# Shaping a Minibinder for Quinol Monooxygenase YgiN

The target is the quinol monooxygenase YgiN from Chloroflexota, or possibly one domain of it.

Target sequence: METHVIIGFKIKPDQVDKFTTHIKKIIPDTRSFEGCIDVGFYFNSDDENDLVVFESWESRAHYEKYFAWRTETGALGAIASYLDDEPSIRYLTKSDI

The binding site combines a helical surface, spanning target residues R60 to S81, with strand residues such as F9, I89 and Y91 and an acidic loop containing D84, D85 and E86. The binder has 69 residues and meets this site with two helices.

Starting binder: QANLSGLSREEREELRELEREFRIEMSFMRQPLESMLKSKERNESLIRRTRRLMRRAVRDYRRRKRRFQ

Predicted starting complex, target first:
């Protein structure tokens, strides 16, 4: 079953460009990772420091492998310095609504 | 928490930032871990790996915090 992940980032006021530059460097590895279907980035129109990432994966297991790999390689620590608060993460499946 | 006695204003700010970064990093690992633990088909090796990585982050935080003690 496909899994969707919504991640909300609250970026420090003066770090948006640096964060974006960092994400651009690492995101190709996300998009080519086994089971990644799509990754989209959406800034809040009313708050430029509020970024939402919408990811689609072939399964929860594919996403979990990817996440473990990012954690092991230190990517989470690297991005924490750009953030003003804890990220929000939600794991979703598509509804028939 | 670190002992704030004898710290400069700059050192207090550095310590607060270190603690913020640690809280954020830990939340980034804790949220997926909680999700993995709720799964009906738990991936035990991924759970163990995630817990090990969280312990590593705690050790790194403790090492960096020693400067303020």
């Amino acid at each position: 079953m496909e899994t969707h992940v919504i991640i909300g980032f609250k970026i420090k006021p003066d770090q948006v460009d640096k964060f974006t530059t960092h994400i651009k460097k690492i995101i190709p590895d996300t998009r080519s990772f086994e089971g990644c279907i799509d990754v989209g980035f959406y800034f809040n129109s009313d708050d430029e420091n509020d970024l939402v990432v919408f990811e689609s994966w072939e399964s929860r297991a594919h996403y979990e492998k990817y996440f473990a790999w990012r954690t092991e390689t230190g990517a989470l620590g690297a991005i924490a310095s750009y953030l003003d608060d804890e990220p929000s993460i939600r794991y979703l499946t598509k509804s028939d609504i | 928490q670190a002992n704030l006695s004898g710290l400069s204003r700059e050192e207090r700010e550095e310590l607060r930032e270190l603690e913020r970064e640690f809280r954020i990093e830990m939340s980034f690992m804790r949220q997926p871990l909680e999700s993995m633990l709720k799964s009906k088909e738990r991936n035990e090796s991924l759970i163990r790996r995630t817990r090990r990585l969280m312990r590593r982050a705690v050790r790194d935080y403790r090492r960096r915090k020693r400067r303020f003690q």

All structures and binding changes described here are computed, and none has been checked by experiment. Mutations are always in the binder, and each mutant is compared with the parent, the best design so far.

## Mutant 1: S39T

Binder loop residue S39 only grazes target R60. With threonine here, predicted binding is essentially unchanged, and the parent stays. T39 is just as peripheral, so its extra methyl group probably has little to engage.

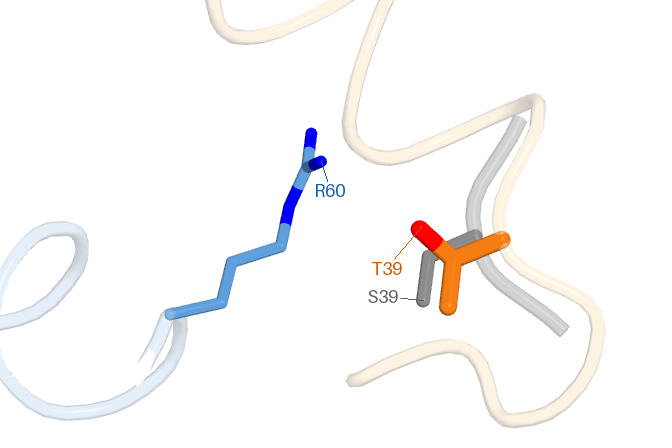
S39T is shown near target R60, with the old side chain gray, the new one orange and target residues blue. The close-ups each come from a single predicted structure, whose polar contacts are dashed; some don't hold up in repeat predictions, and the text doesn't count them.

## Mutant 2: R23E/Q31R

In binder helix 1, R23 brushes target E86, while Q31 hydrogen-bonds to the backbone of target P87 and I89. The mutant ranks far lower and is discarded. It yields no reliable pose, so any explanation is tentative: E23 may be repelled by the acidic loop, and arginine may not reproduce glutamine's bonds.

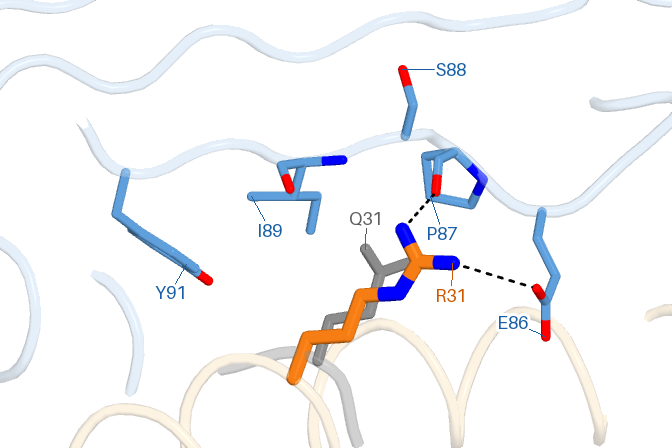
Q31R is shown with target E86, P87, S88, I89 and Y91.

## Mutant 3: F28W/Q31M

Binder F28 sits among hydrophobic target residues F9, L76, I79, P87 and I89, close to the backbone bonds made by Q31. The predicted effect is negative, so the parent is retained. W28 reaches target I7 and F67 but leaves I79 and I89. M31 lies along the strand without hydrogen bonding, a plausible cost, although the two mutations cannot be separated here.

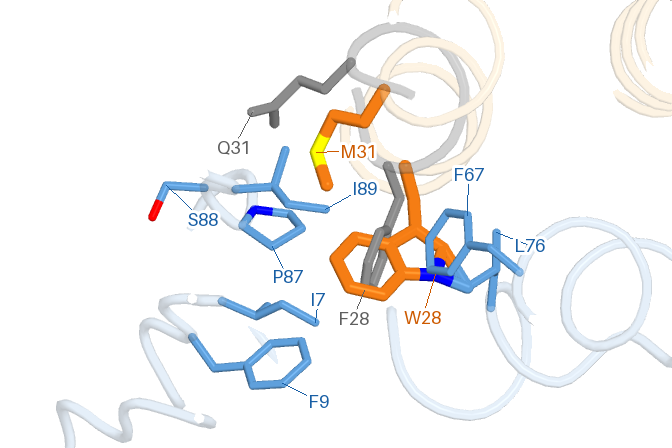
F28W and Q31M are shown with target I7, F9, F67, L76 and P87 to I89.

## Mutant 4: Q31H

This mutation alone replaces the binder amide that bonds to target P87 and I89. The mutant scores below the parent and is dropped. H31 still touches target I89, but the backbone bonds disappear. Glutamine can donate and accept hydrogen bonds at the end of a flexible arm, a geometry the rigid ring apparently cannot match.

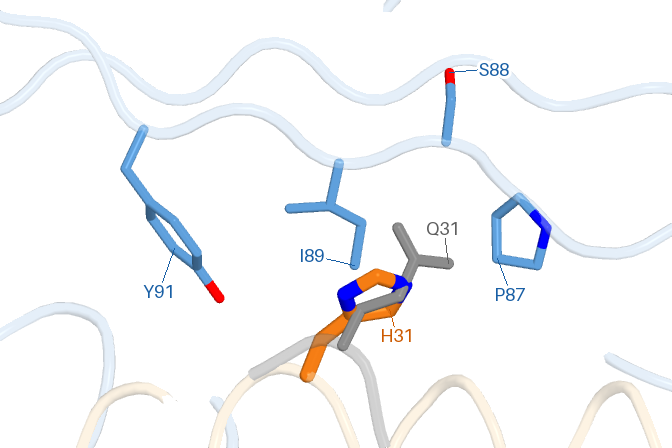
Q31H is shown with target P87, S88, I89 and Y91.

## Mutant 5: E21Y/Q31N

Binder E21, in helix 1, rests against target S81, and Q31 holds the target backbone at P87 and I89. This is a poorer predicted binder, and neither mutation is kept. Y21 gains a hydrogen bond to the backbone of target G77, but N31 hardly reaches its partners. Asparagine keeps the amide on a shorter arm, suggesting that length matters too.

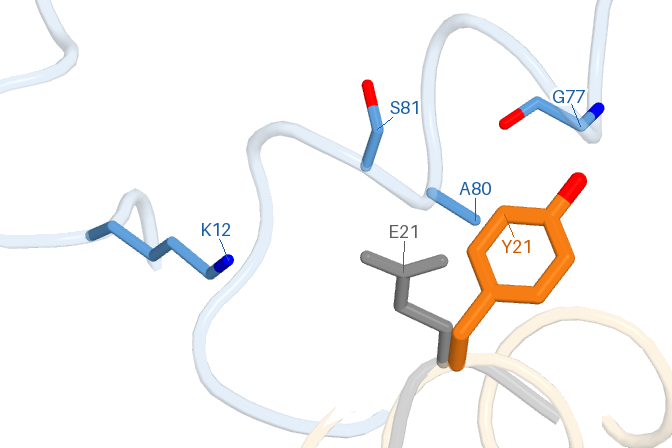
E21Y is shown with target K12, G77, A80 and S81.

## Mutant 6: F28Y/M36N/L53R

Binder F28 occupies the hydrophobic pocket, M36 touches target E64, and L53 in helix 2 meets target T71 and E72. The mutant ranks level with the parent, which stays. Y28 remains in the pocket, N36 hydrogen-bonds to target E64, and R53 to the backbone of target T71. The new bonds may merely repay the cost of removing water from polar groups.

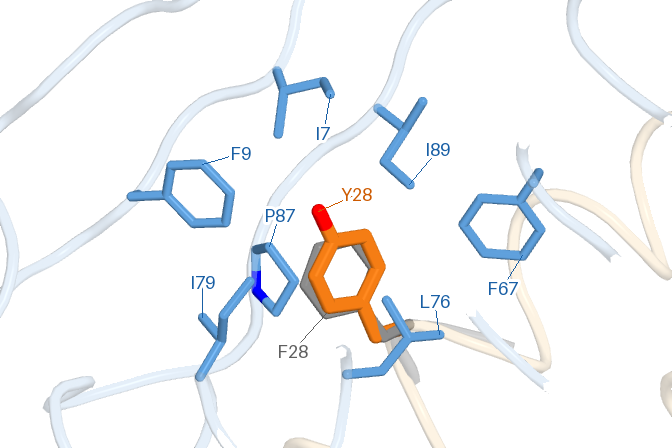
F28Y is shown with target I7, F9, F67, L76, I79, P87 and I89.

## Mutant 7: P32V

Binder P32 lies within helix 1, against target F67, I89 and Y91. Valine is predicted to boost binding, and this mutant becomes the parent. V32 touches only target F67, but binder M29 now reaches target F67 and L76. Proline lacks the backbone NH needed for helical hydrogen bonding, so replacing it may let the helix settle more favorably.

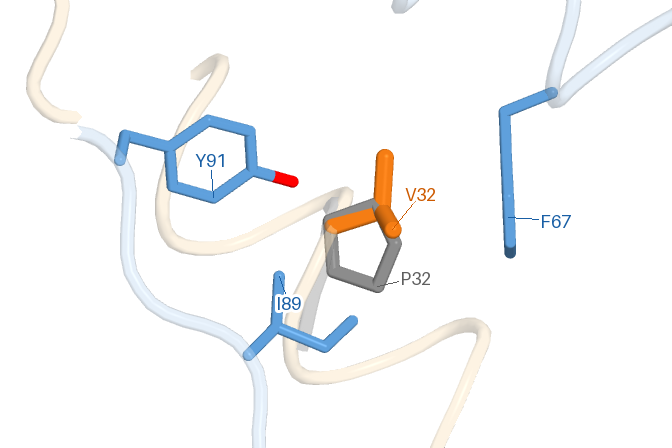
P32V is shown with target F67, I89 and Y91.

## Mutant 8: S35D/T50Q

Binder S35 hydrogen-bonds to target R60 and touches Y91, whereas T50 in helix 2 has no stable partner. The pair scores above the parent and is carried forward. D35 keeps the backbone bond to target R60, while the longer Q50 reaches target F67 and hydrogen-bonds to T71. That added reach could explain the gain, as could a negative charge near the target arginine.

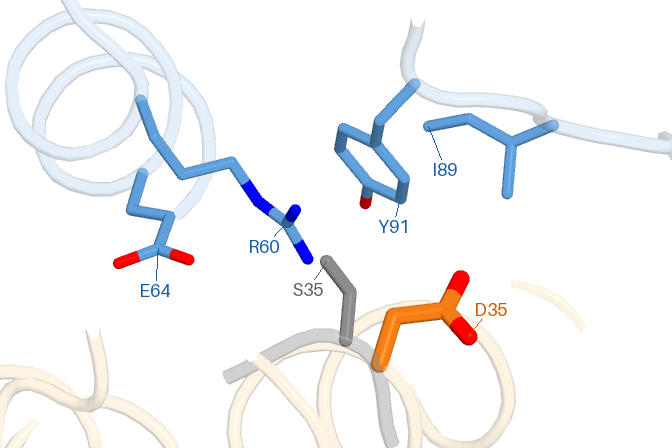
S35D is shown with target R60, E64, I89 and Y91.

## Mutant 9: M36F/E41L

Binder M36 lies against target E64, and loop residue E41 skims target R60. The predicted effect is strongly negative, and the parent stands. F36 adds contact with target A68, L41 has no lasting partner, and binder M29 loses target F67. The rigid ring may displace helix 1, but the contacts do not clearly explain so large a drop.

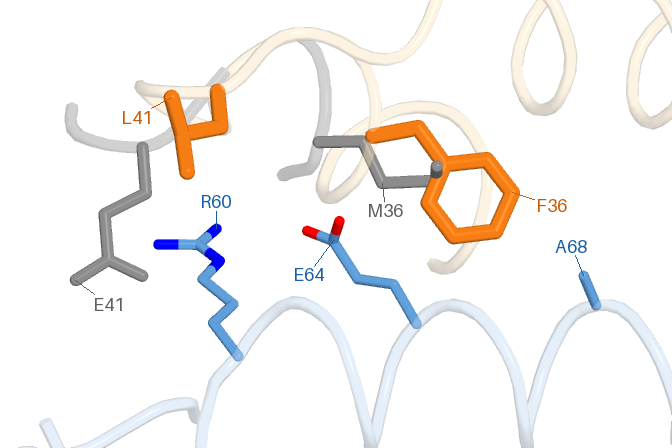
M36F and E41L are shown with target R60, E64 and A68.

## Mutant 10: E25A/F28W/R56K

Binder E25 touches target L76 and G77, F28 fills the pocket, and R56 in helix 2 bonds to the backbone of target E72. The mutant ranks higher and becomes the parent. A25 retains target L76, W28 gains I79 while giving up I7 and I89, and K56 makes no steady contact.

Alanine favors helices and removes a charge beside a hydrophobic surface, and tryptophan may fill the pocket better. F28W also appears in mutant 3, which hints that the loss there comes from Q31M or from the different background.

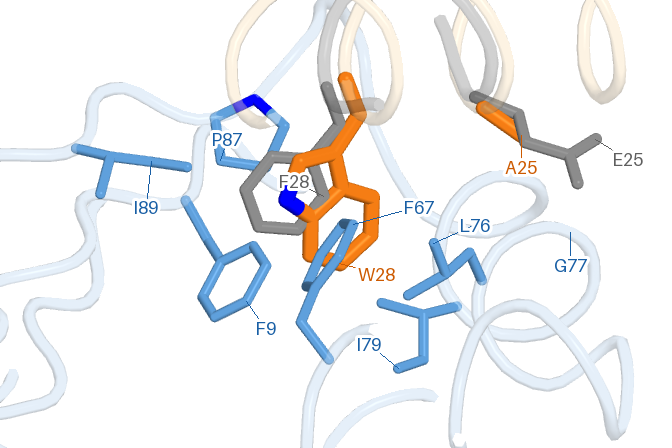
F28W and E25A are shown with target F9, F67, L76, G77, I79, P87 and I89.

## Mutant 11: M29D/E41W/M54L

Binder M29 nestles against target F67, T71 and L76, E41 contacts target R60, and M54 in helix 2 grazes target T71. This is a much poorer predicted binder and is set aside. W41 still meets target R60 and L54 has no steady partner, while D29 largely withdraws from its patch. A short, charged side chain facing this mostly nonpolar surface is the likeliest cause.

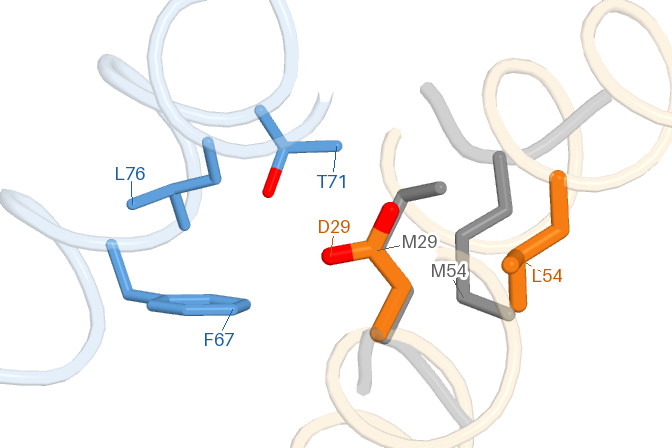
M29D and M54L are shown with target F67, T71 and L76.

## Mutant 12: Q31F/V32S

Binder Q31 bonds to the backbone of target P87, and V32 touches target F67. The mutant scores far below the parent, which is kept. F31 lies against target I89 and Y91 but cannot supply the hydrogen bond, and S32 offers F67 a smaller, polar surface. Both changes may contribute.

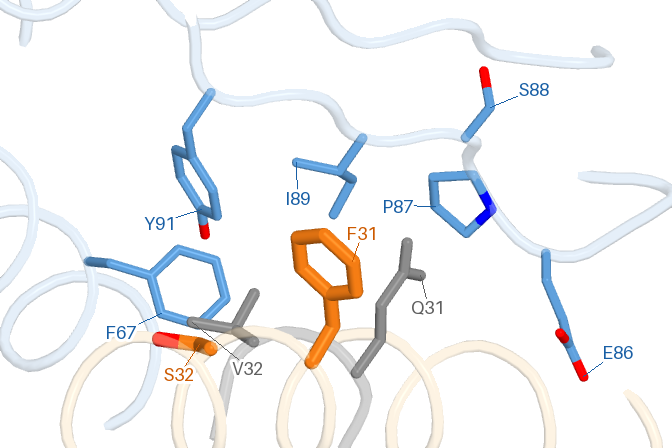
Q31F and V32S are shown with target F67, E86 to I89, and Y91.

## Mutant 13: S39F/L46V/K56R

Binder S39 is at the fringe of target R60, L46 in helix 2 touches target A61 and K65, and K56 has no steady partner. The predicted effect is neutral, leaving the parent in place. F39 leans on target R60, V46 trades A61 for E64, and R56 just brushes E72. These positions seem tolerant, unless opposing effects cancel.

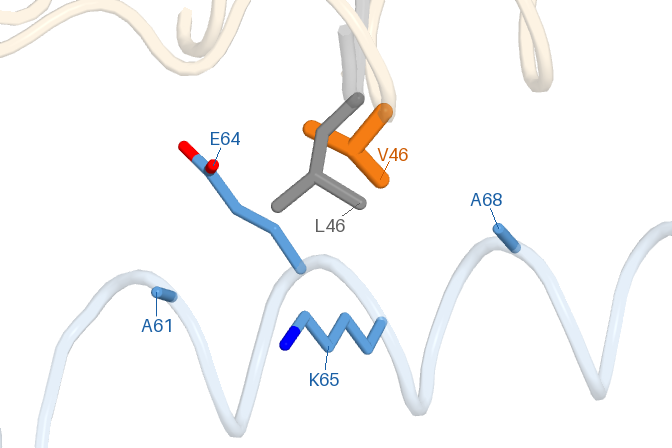
L46V is shown with target A61, E64, K65 and A68.

## Mutant 14: E21L/Q31H/V32M

Binder E21 meets target G77 and S81, Q31 bonds to target P87, and V32 contacts target F67. The combination is predicted to diminish binding and is not adopted. L21 touches target A80 and S81, M32 extends to Y63 and E64, and H31 bonds to E86 instead of P87. As in mutant 4, losing the backbone bond is a likely cost.

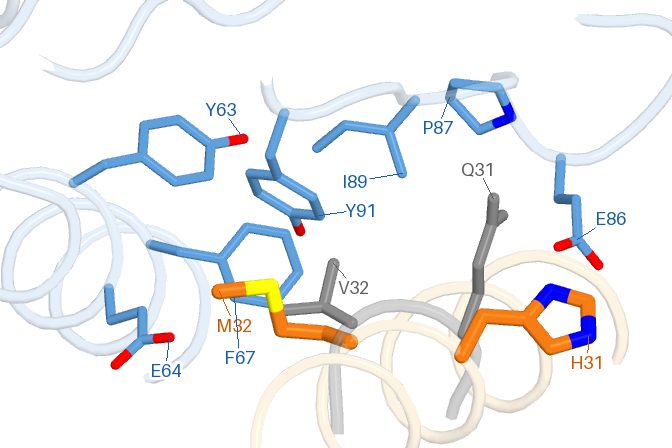
V32M and Q31H are shown with target Y63, E64, F67, E86, P87, I89 and Y91.

## Mutant 15: A25E/W28F/E41D

Binder A25 touches target L76, W28 sits in the pocket, and E41 rests on target R60. The mutant ranks lower, so the parent remains. E25 and F28 recover their earlier contacts, F28 loses target I79, and D41 falls away from R60. The result supports the A25/W28 pair, though E41D could share responsibility.

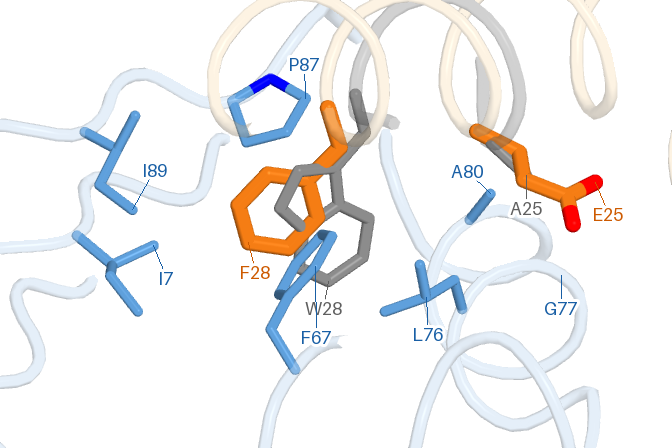
W28F and A25E are shown with target I7, F67, L76, G77, A80, P87 and I89.

## Mutant 16: R20Y

Binder R20, in helix 1, forms a salt bridge with target D84 but lies near the like charge of target K12. The mutant scores on a par with the parent and does not replace it. Y20 rests against target K12 and bonds to the backbone of L83 and D84. New packing and relief of repulsion may offset the lost salt bridge.

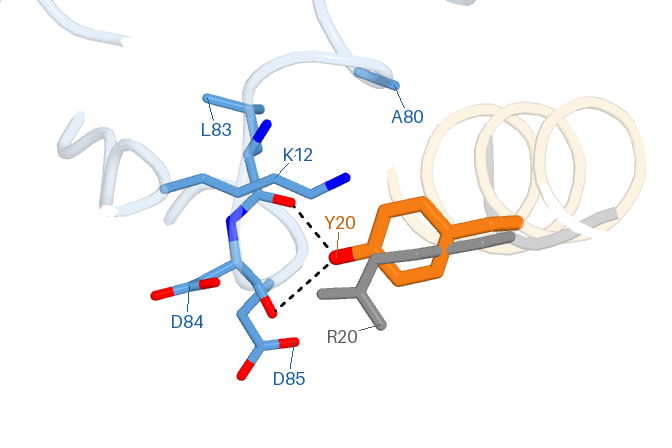
R20Y is shown with target K12, A80, L83, D84 and D85.

## Mutant 17: E41S

Binder E41 lies against target R60. Serine leaves predicted binding about the same, and the parent is retained. S41 scarcely reaches the arginine, so this contact appears dispensable. That points to positions 25 and 28 as the likelier source of the loss in mutant 15.

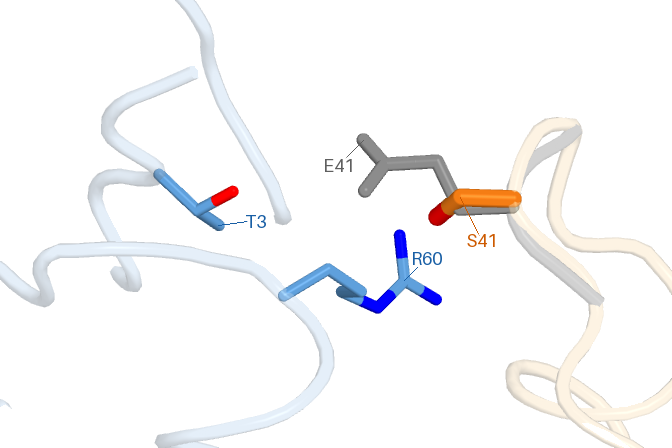
E41S is shown with target T3 and R60.

## The final design

The best design is mutant 10, carrying E25A/F28W/P32V/S35D/T50Q/R56K. It ranks far higher than the starting binder, and its interface is predicted with confidence.

Final binder: QANLSGLSREEREELRELEREFRIAMSWMRQVLEDMLKSKERNESLIRRQRRLMRKAVRDYRRRKRRFQ

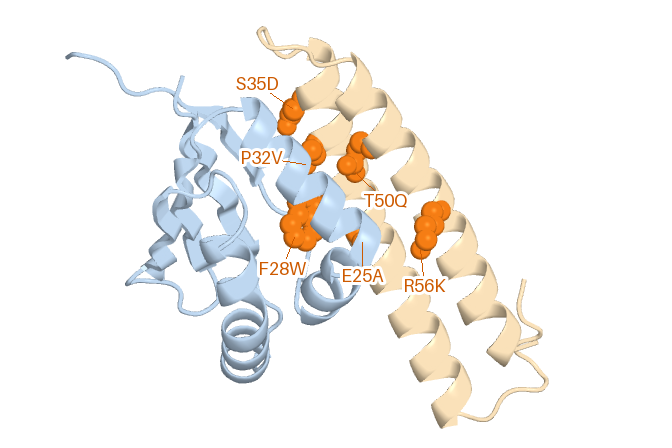
The final complex shows the target in pale blue, the binder in pale orange and side chains that differ from the start as orange spheres.

## What this target wants

The predictions favor a hydrophobic face on binder helix 1. Position 28 takes an aromatic side chain in the pocket lined by target F9, F67, L76, I79 and P87, with tryptophan preferred when paired with alanine at 25. Binder M29 and V32 cover target F67, and valine is favored over proline at 32.

Beside this core, the predictions favor glutamine at binder position 31, bonded to the target backbone. Every mutant that replaces it ranks lower. Binder D35, by target R60 and Y91, and Q50, by target F67 and T71, are favored as a pair. Binder positions 20, 39 and 41 tolerate at least some substitutions.

Beyond replacing Q31, the changes to avoid are a charge at 29, serine at 32 and phenylalanine at 36, although each is seen only alongside other mutations.